Target, pyridoxamine 5'-phosphate oxidase from Prauserella marina: MEQVDDRTALRLLSSVAYGRLAYSRHALPTIRPVNHLLDNGNILVYSRIDDGLDGAAGQIVAYEADSIGTAGELDWNVVVTGKAQLVGDDLAAAWFTKLLGIGAGPEPGTVLRISAELVAGYALPGEPG

Starting antibody Fv: VH: DVQLQESGPSLVKPSQTLSLTCSVTGDSGISSVRSWIRKFPGNRLEYMGYVLFEKDNDYNPSLKSRISITRDTSKNQYYLDLNSVTTEDTATYYCANIYFNYWGQGTLVTVSA VL: DIVLTQSPATLSVTPGNSVSLSCRASQSIDRSLHWYQQKSHESPRLLIKFATKLESGIPSRFSGSGSGTDFTLSINSVETEDFGMYFCQQMEELPLTFGGGTKLEIK

Here is the predicted structure of the unmutated complex.
């Protein structure tokens, strides 16, 4: 696989709905699968599973997405490193679920914004971007 | 820092397909979703729909039989196709992000024989 | 579809005076209402989100109020740059819908 530029990497990231958030919890590395959206280069991540994502707020986190869920093979992957901030607007969480068609659970989900401060993307030759 | 630019024909004949492109530039212009809106003469705004990711769409039911909104991830471009246009489709067409806090400049499309 | 009714259709005002613009929804939309300004030959600009929250970069003379079905955009001490069209928009349910607009013009 070849390294792609940051814009190509973010375009690939924006084409899929899922990724993996890596952060520290209780001084241990933790990985959680989450839904995401890009909006004007900002990565928004959502999880209804638990409130553990609010523990990532204020950290520098890593976020990974890849082609496996759509292609069944690792044709590309992207890792973004940046600061995670809690989105304090409950309507943002509800709007996120409307876009993804995810039914609301008994409790509202958590939305984090991740700044794309470092971007590393890799794709097979001839992949889009 | 985000620039959206609509482009395409300014004049289309009735029964033809109206095809427009939304081009995105700037460091933070990459989005998983892009919306299309139009403004008719007389200042009425109509949400047309969006494309999410590569191929997930939501369309205004009033347009569902005639509209297609698509994306080319490699070019960071978004496309609007509206089939079988009539003079009632004369409008200024805009692309926008999902929160509608950033809009393109708009392109006027006139449908006339 | 949720219908948004804006009134008045046209509002004439002398600069320096204050105005209020109304938007009424056909069913409750809680606070999922946004306000836009559109000047001649320009694209719409977001002013107020979620009924009351001022968008970054918007002058503080703009404010929004209301919830449920009745919403108001207020402009204190109108300036000459404020003349143009104002639209409300709901994001409670799809399809997203806009109000018919209020034209703010110089008296």
């Amino acid at each position: 696989m070849e390294q792609v530029d940051d814009r190509t990497a973010l375009r690939l990231l924006s084409s899929v709905a899922y990724g993996r958030l890596a952060y520290s919890r209780h001084a241990l590395p933790t990985i959680r699968p989450v839904n995401h959206l890009l909006d004007n280069g900002n990565i928004l991540v959502y999880s209804r599973i638990d409130d553990g994502l609010d523990g990532a707020a204020g950290q520098i986190v890593a976020y990974e997405a890849d082609s496996i869920g759509t292609a069944g093979e690792l044709d590309w992957n992207v890792v973004v490193t940046g600061k995670a901030q809690l989105v304090g607007d409950d309507l943002a969480a509800a709007w996120f679920t409307k876009l993804l068609g995810i039914g609301a659970g008994p409790e509202p989900g958590t939305v984090l914004r991740i700044s794309a401060e470092l971007v590393a993307g890799y794709a097979l030759p001839g992949e889009p971007g | 820092d985000v620039q959206l630019q609509e482009s395409g024909p300014s004049l289309v004949k009735p029964s033809q397909t109206l095809s427009l492109t939304c081009s995105v530039t700037g460091d933070s212009g990459i989005s998983s979703v892009r919306s299309w809106i139009r403004k008719f003469p007389g200042n009425r705004l109509e949400y047309m729909g969006y494309v999410l990711f590569e191929k997930d769409n939501d369309y205004n039911p009033s347009l569902k039989s005639r509209i297609s909104i698509t994306r080319d991830t490699s070019k960071n471009q978004y496309y609007l196709d509206l089939n079988s246009v009539t003079t009632e489709d004369t409008a200024t067409y805009y692309c926008a992000n999902i929160y509608f806090n950033y809009w393109g400049q708009g392109t006027l499309v006139t449908v006339s024989a | 579809d949720i219908v948004l009714t804006q009134s008045p259709a046209t509002l004439s005002v002398t600069p320096g005076n204050s105005v209020s613009l109304s938007c009424r929804a056909s069913q409750s939309i809680d606070r999922s209402l946004h306000w836009y300004q559109q000047k001649s030959h320009e694209s719409p600009r977001l002013l107020i989100k979620f009924a009351t929250k001022l968008e970054s970069g918007i002058p503080s003379r703009f404010s929004g109020s209301g919830s449920g079905t009745d919403f108001t955009l207020s402009i204190n001490s109108v300036e000459t740059e404020d003349f143009g069209m104002y639209f409300c928009q709901q994001m409670e349910e799809l399809p997203l819908t806009f109000g018919g607009g209020t034209k703010l013009e110089i008296k």

The site combines a helix bearing Arg7, Leu10, Arg11, Ser14 and Ser15, a strand and turn from His36 to Gly41, and a second helix bearing Leu91, Trp95 and Lys98, with Asp89 just before it. Binder residues are prefixed H: (heavy) or L: (light) and numbered sequentially along each chain; target residues have no prefix. All structures and effects described here come from computation, not experiment. Each mutant is compared with the template, the best design up to that point.

## Mutant 1: H:30 and H:32

Introduced into the starting template, H:Ile30 to Phe and H:Ser32 to Ala produce a large loss in predicted binding. In the template, H:Ile30 of CDR-H1 lies against Arg7, Leu10 and Arg11, while the H:Ser32 hydroxyl hydrogen-bonds to the Leu38 backbone. The mutant cannot be placed reliably on the target. The ring may crowd the helix, and alanine lacks the hydroxyl, but the two effects cannot be separated.

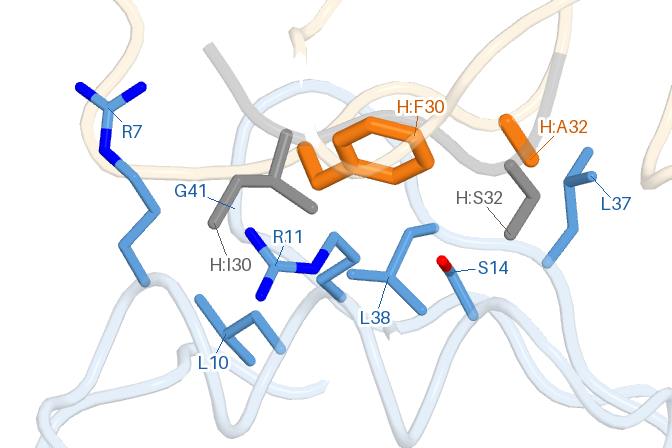
H:Ile30 to Phe and H:Ser32 to Ala near Leu10, Arg11 and Leu38, with old side chains gray, new ones orange and target residues blue. Throughout, dashed lines are the polar contacts of just the one model drawn; the discussion ignores those that don't recur across predictions.

## Mutant 2: H:33 and L:31

With H:Val33 to Phe and L:Arg31 to Phe, modelled engagement of the target intensifies. The valine only grazed Leu38 and the arginine Leu91, whereas H:Phe33 reaches Leu99 and L:Phe31 rests against Leu91. H:Ile98 also gains contact with Leu37. Aromatic rings plausibly suit these leucines, though neither change can be credited alone. This mutant becomes the template.

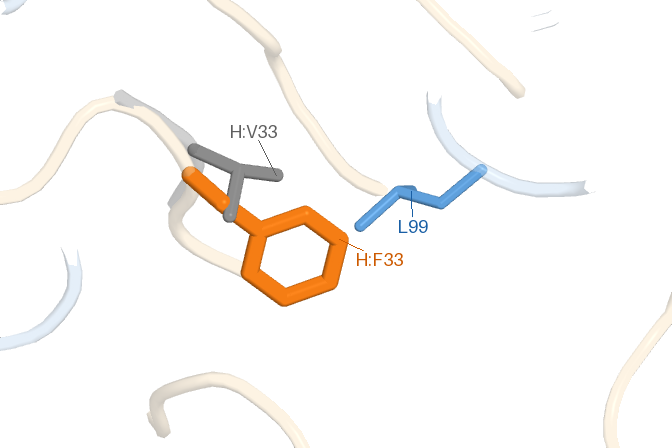
H:Val33 to Phe beside Leu99.

## Mutant 3: H:31 and H:53

With H:Ser31 to Tyr and H:Phe53 to Tyr, the binder is predicted to bind more avidly. H:Tyr31 trades the serine's hydrogen bonds to Asn40 for packing against Asp39 and Asn40. In CDR-H2, H:Tyr53 loses Leu100 but keeps the ring's contacts with Ser15, Val16, Ala17 and Leu37, and its hydroxyl bonds to the His36 backbone. Nearby, H:Glu54 gains a main-chain bond to Ser15, while contacts from H:Ser28, H:Asn97 and H:Ile98 lapse. The added surface and new bonds apparently outweigh the losses, and both tyrosines are carried forward.

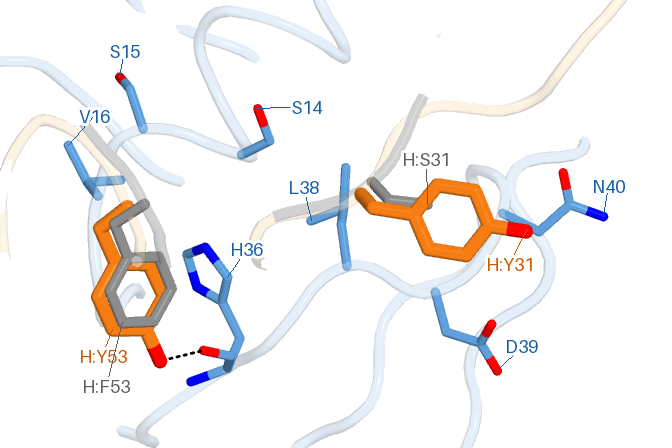
H:Ser31 to Tyr and H:Phe53 to Tyr with Ser15, Val16, His36, Asp39 and Asn40.

## Mutant 4: H:30

Computed binding under H:Ile30 to Val is essentially preserved. Valine touches Leu10, Arg11 and Leu38 as isoleucine does and keeps the main-chain bonds to Asn40 and Gly41, while H:Ser32 gains contact with Ser14. The extra methyl group of isoleucine seems dispensable, but removing it brings no clear advantage, so the template stands.

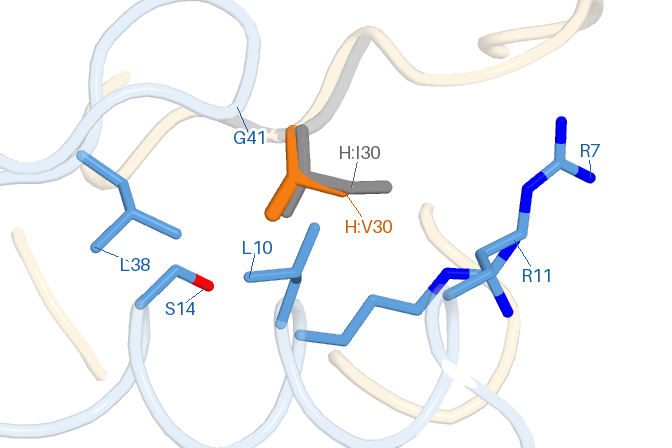
H:Ile30 to Val among Leu10, Arg11, Leu38 and Gly41.

## Mutant 5: H:33

The predicted effect of returning H:Phe33 to Val is that binding gets stronger. In the current template the phenylalanine only brushes Trp95. Valine fits against that indole, and H:Leu52 now joins it, suggesting that a smaller side chain lets the surrounding residues close in. A residue acquired in a successful pair can thus be worth retesting alone. This mutant becomes the template.

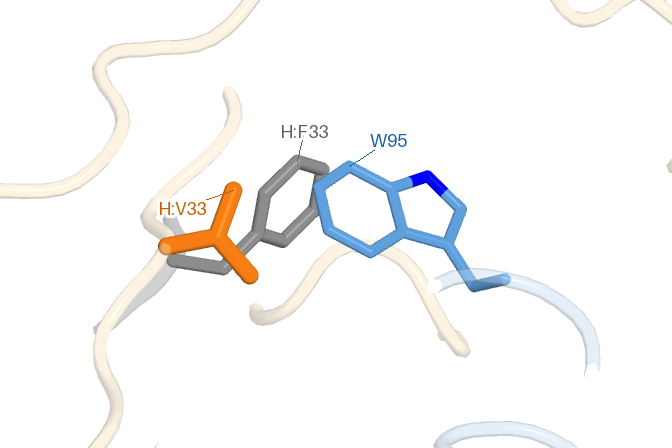
H:Phe33 to Val beside Trp95.

## Mutant 6: H:30 and H:53

With H:Ile30 to Thr and H:Tyr53 to Asn, predicted binding comes out far weaker than for the template. No dependable complex emerges. Threonine is shaped like the tolerated valine, though more polar, whereas asparagine gives up the ring that spans Ser15 to Ala17 and Leu37, and probably cannot reach His36. The lost ring is the likelier cause, although it is not tested alone.

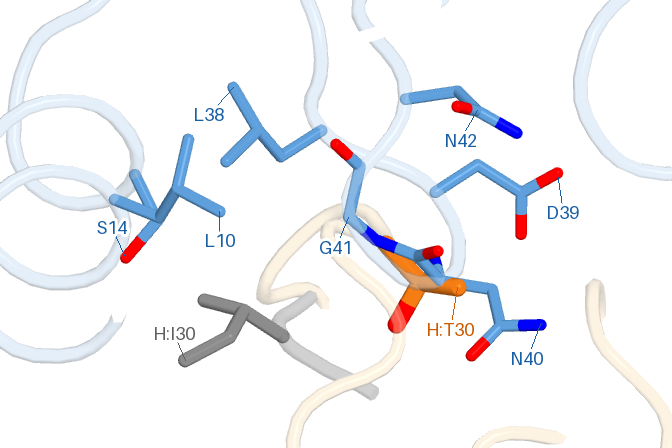
H:Ile30 to Thr near Leu10, Leu38 and Asn40, with the mutant laid onto the template's pose.

## Mutant 7: H:31 and L:53

Introduced into the template, H:Tyr31 to Leu and L:Lys53 to His produce a steep loss in computed binding. The mutant's position on the target is uncertain. Leucine may be a poor partner for the polar Asp39 and Asn40, and histidine, shorter than lysine and mostly neutral, is unlikely to maintain the salt bridge to Asp89. Either change could be responsible.

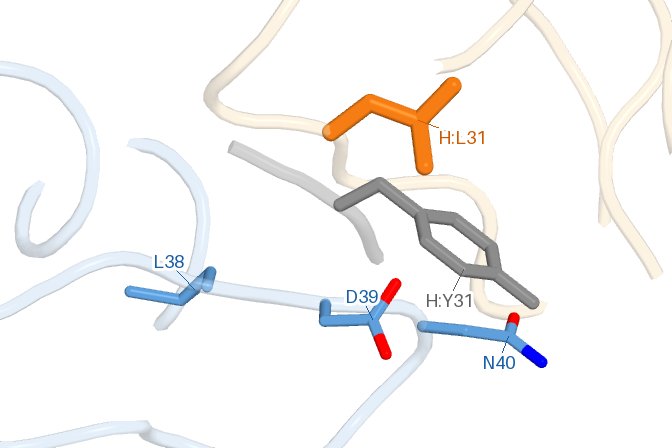
H:Tyr31 to Leu beside Leu38, Asp39 and Asn40.

## Mutant 8: H:29 and H:30

With H:Gly29 to Leu and H:Ile30 to Val, modelled engagement wanes sharply. The prediction settles on no trustworthy arrangement. Since the valine was harmless in an earlier template, suspicion falls on the leucine. H:Gly29 bonds to Asn40 through its backbone, and this close approach may require glycine's small size or conformational freedom.

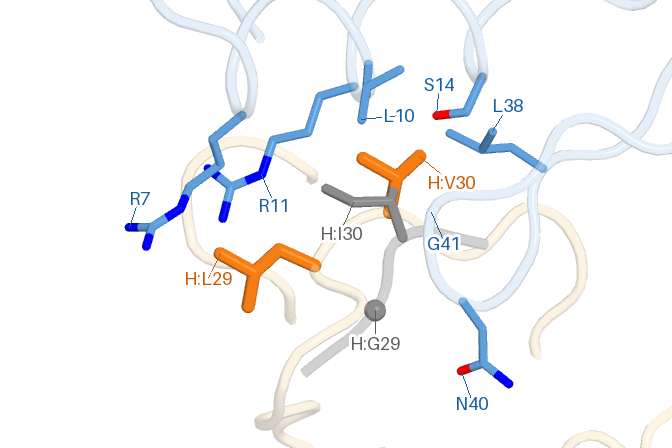
H:Gly29 to Leu and H:Ile30 to Val near Leu10, Arg11, Asn40 and Gly41.

## Mutant 9: H:53 and L:50

With H:Tyr53 to Ile and L:Phe50 to Arg, the binder is expected to bind far less avidly. It also docks differently. H:Ile53 leaves the tyrosine's site and meets Asn40. Where L:Phe50 covered Asp89, Asp90, Leu91 and Ala94, arginine touches Asp90 and Pro108 and bonds to the Pro106 backbone. Removing a ring from each chain may leave too little to hold the original orientation.

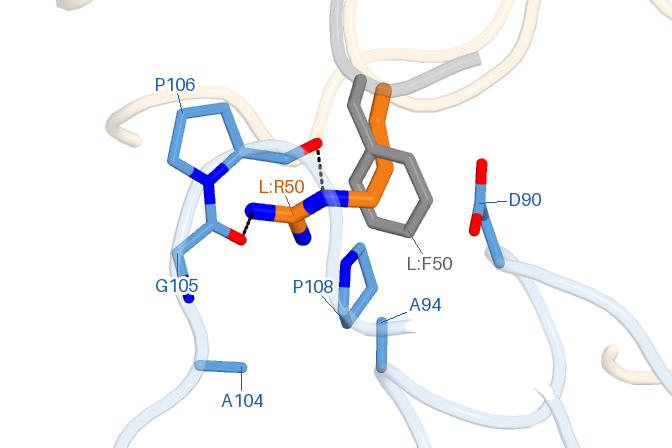
L:Phe50 to Arg near Asp90, Pro106 and Pro108, with the old binder laid onto the new pose.

## Mutant 10: H:32 and H:52

Predicted binding under H:Ser32 to Tyr and H:Leu52 to Ala is severely impaired. No credible binding mode is found. In the template, H:Ser32 sits against Leu37 and Leu38 and bonds to the backbones of Ser14 and Leu38, a niche probably too tight for tyrosine. Alanine would also withdraw the leucine's cover from Trp95, so the blame may be shared.

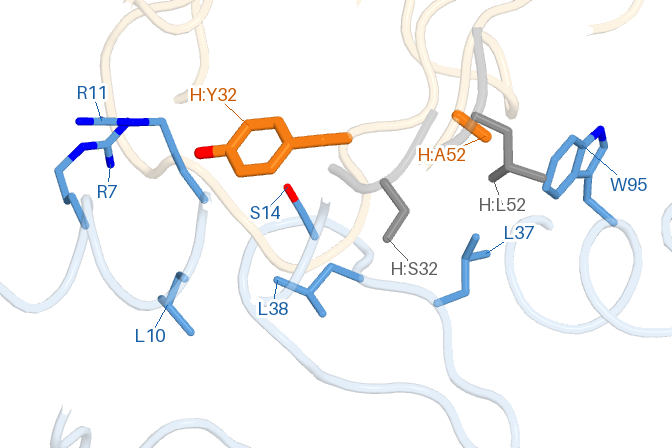
H:Ser32 to Tyr and H:Leu52 to Ala near Ser14, Leu38 and Trp95, with the mutant laid onto the template's pose.

## Mutant 11: L:96

The expected effect of L:Leu96 to Ile is that binding gets neither stronger nor weaker. The leucine has no consistent target contact in this template. Isoleucine reaches Trp95, but H:Glu54 loses its packing against Ser15, and the two may offset each other. The template is retained.

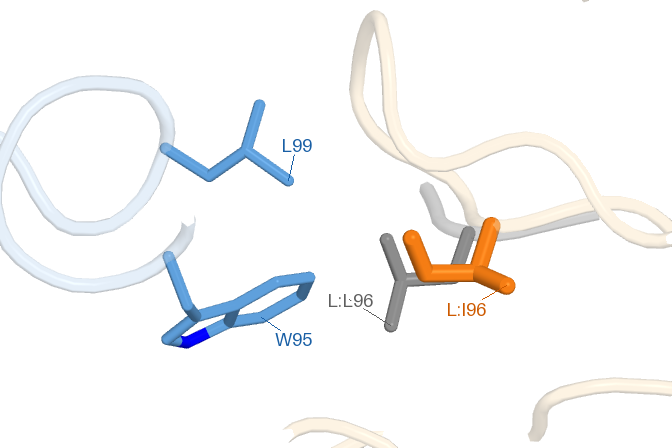
L:Leu96 to Ile near Trp95 and Leu99.

## Mutant 12: H:99

With H:Tyr99 to Pro, computed binding comes out much weaker than for the template. The mutant has no well-defined placement. This CDR-H3 tyrosine links Asp39 on the strand with Leu91 and Ala92 on the second helix. Proline is too short to span that gap and may also distort the loop.

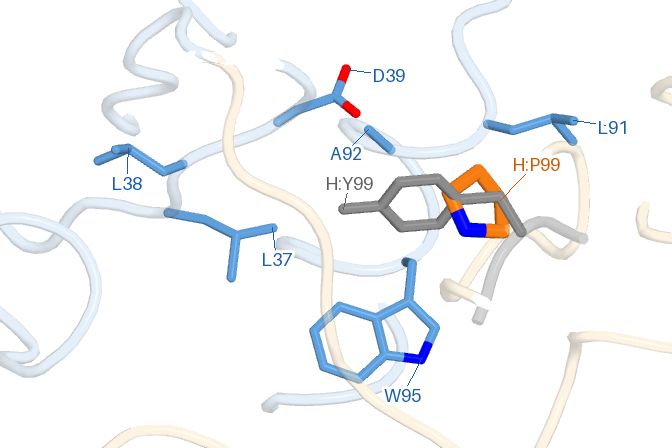
H:Tyr99 to Pro near Asp39, Leu91 and Ala92, with the mutant laid onto the template's pose.

## Mutant 13: L:91

Introduced into the template, L:Met91 to Arg produces a large loss in predicted binding. The CDR-L3 methionine lies against Trp95, whereas arginine only skims Leu91, Trp95 and Lys98. H:Val33 and H:Leu52 also lose Trp95, and L:His34 loses Leu91. Methionine's nonpolar packing appears to support this whole cluster, and a positive charge near Lys98 may add to the cost.

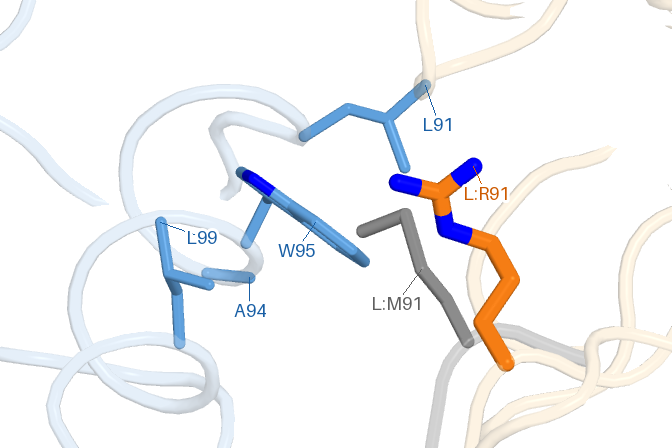
L:Met91 to Arg among Leu91, Ala94, Trp95 and Leu99.

## Mutant 14: H:30 and L:91

With H:Ile30 to Thr and L:Met91 to Gly, modelled engagement falls steeply. Threonine retains the isoleucine's contacts, but glycine abandons Trp95 and makes only a glancing approach to Lys98. Contacts also lapse between H:Gly29 and Asn40, H:Glu54 and Ser15, and L:Phe50 and Asp89. The missing methionine is the more plausible cause, in keeping with the arginine mutant, though threonine may contribute.

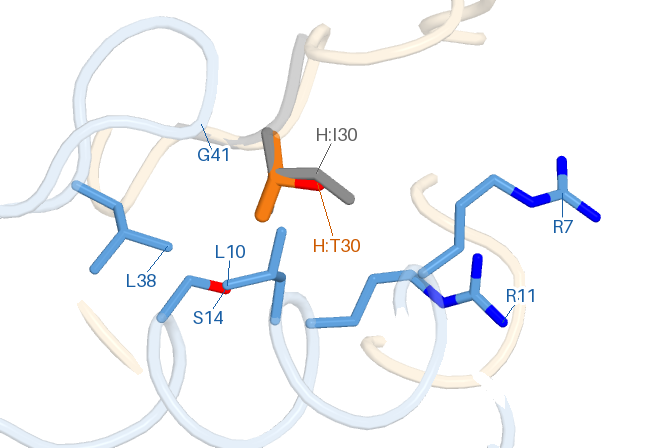
H:Ile30 to Thr among Leu10, Arg11, Leu38 and Gly41.

## The resulting design

Mutant 5 is the best overall and is predicted to bind far better than the starting Fv, from which it differs by H:Ser31 to Tyr, H:Phe53 to Tyr and L:Arg31 to Phe.

Final sequences: VH: DVQLQESGPSLVKPSQTLSLTCSVTGDSGIYSVRSWIRKFPGNRLEYMGYVLYEKDNDYNPSLKSRISITRDTSKNQYYLDLNSVTTEDTATYYCANIYFNYWGQGTLVTVSA VL: DIVLTQSPATLSVTPGNSVSLSCRASQSIDFSLHWYQQKSHESPRLLIKFATKLESGIPSRFSGSGSGTDFTLSINSVETEDFGMYFCQQMEELPLTFGGGTKLEIK

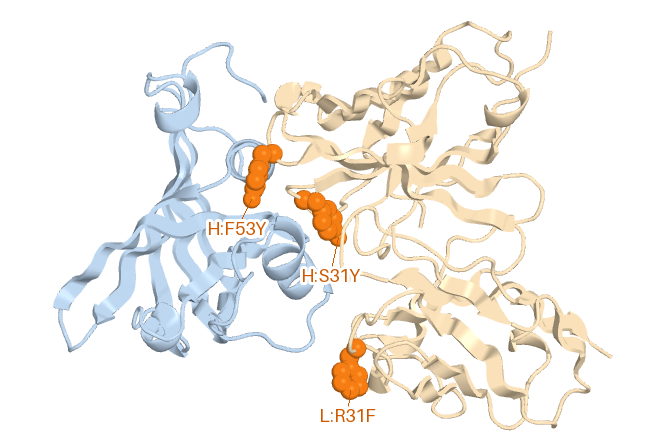
The final complex, with the target pale blue, the binder pale orange and side chains that differ from the start as orange spheres.

The predictions favor a CDR-H1 that fits closely against Leu38 to Gly41, with glycine at H:29, isoleucine or valine at H:30 and serine at H:32. They favor tyrosine at H:31 over Asp39 and Asn40, at H:53 reaching the His36 backbone, and at H:99 between strand and helix. Trp95 is best served by moderately sized nonpolar side chains: valine at H:33, leucine at H:52 and methionine at L:91. Around Asp89 and Leu91, the preferred design has L:Phe50 and the salt bridge from L:Lys53. It also keeps L:Phe31, although that residue is not among the final interface contacts.

Many of these preferences rest on paired changes. The single changes argue most directly against phenylalanine at H:33, proline at H:99 and arginine at L:91, while the pairs caution against added bulk at H:29, H:30 or H:32 and against losing the rings at H:53 and L:50.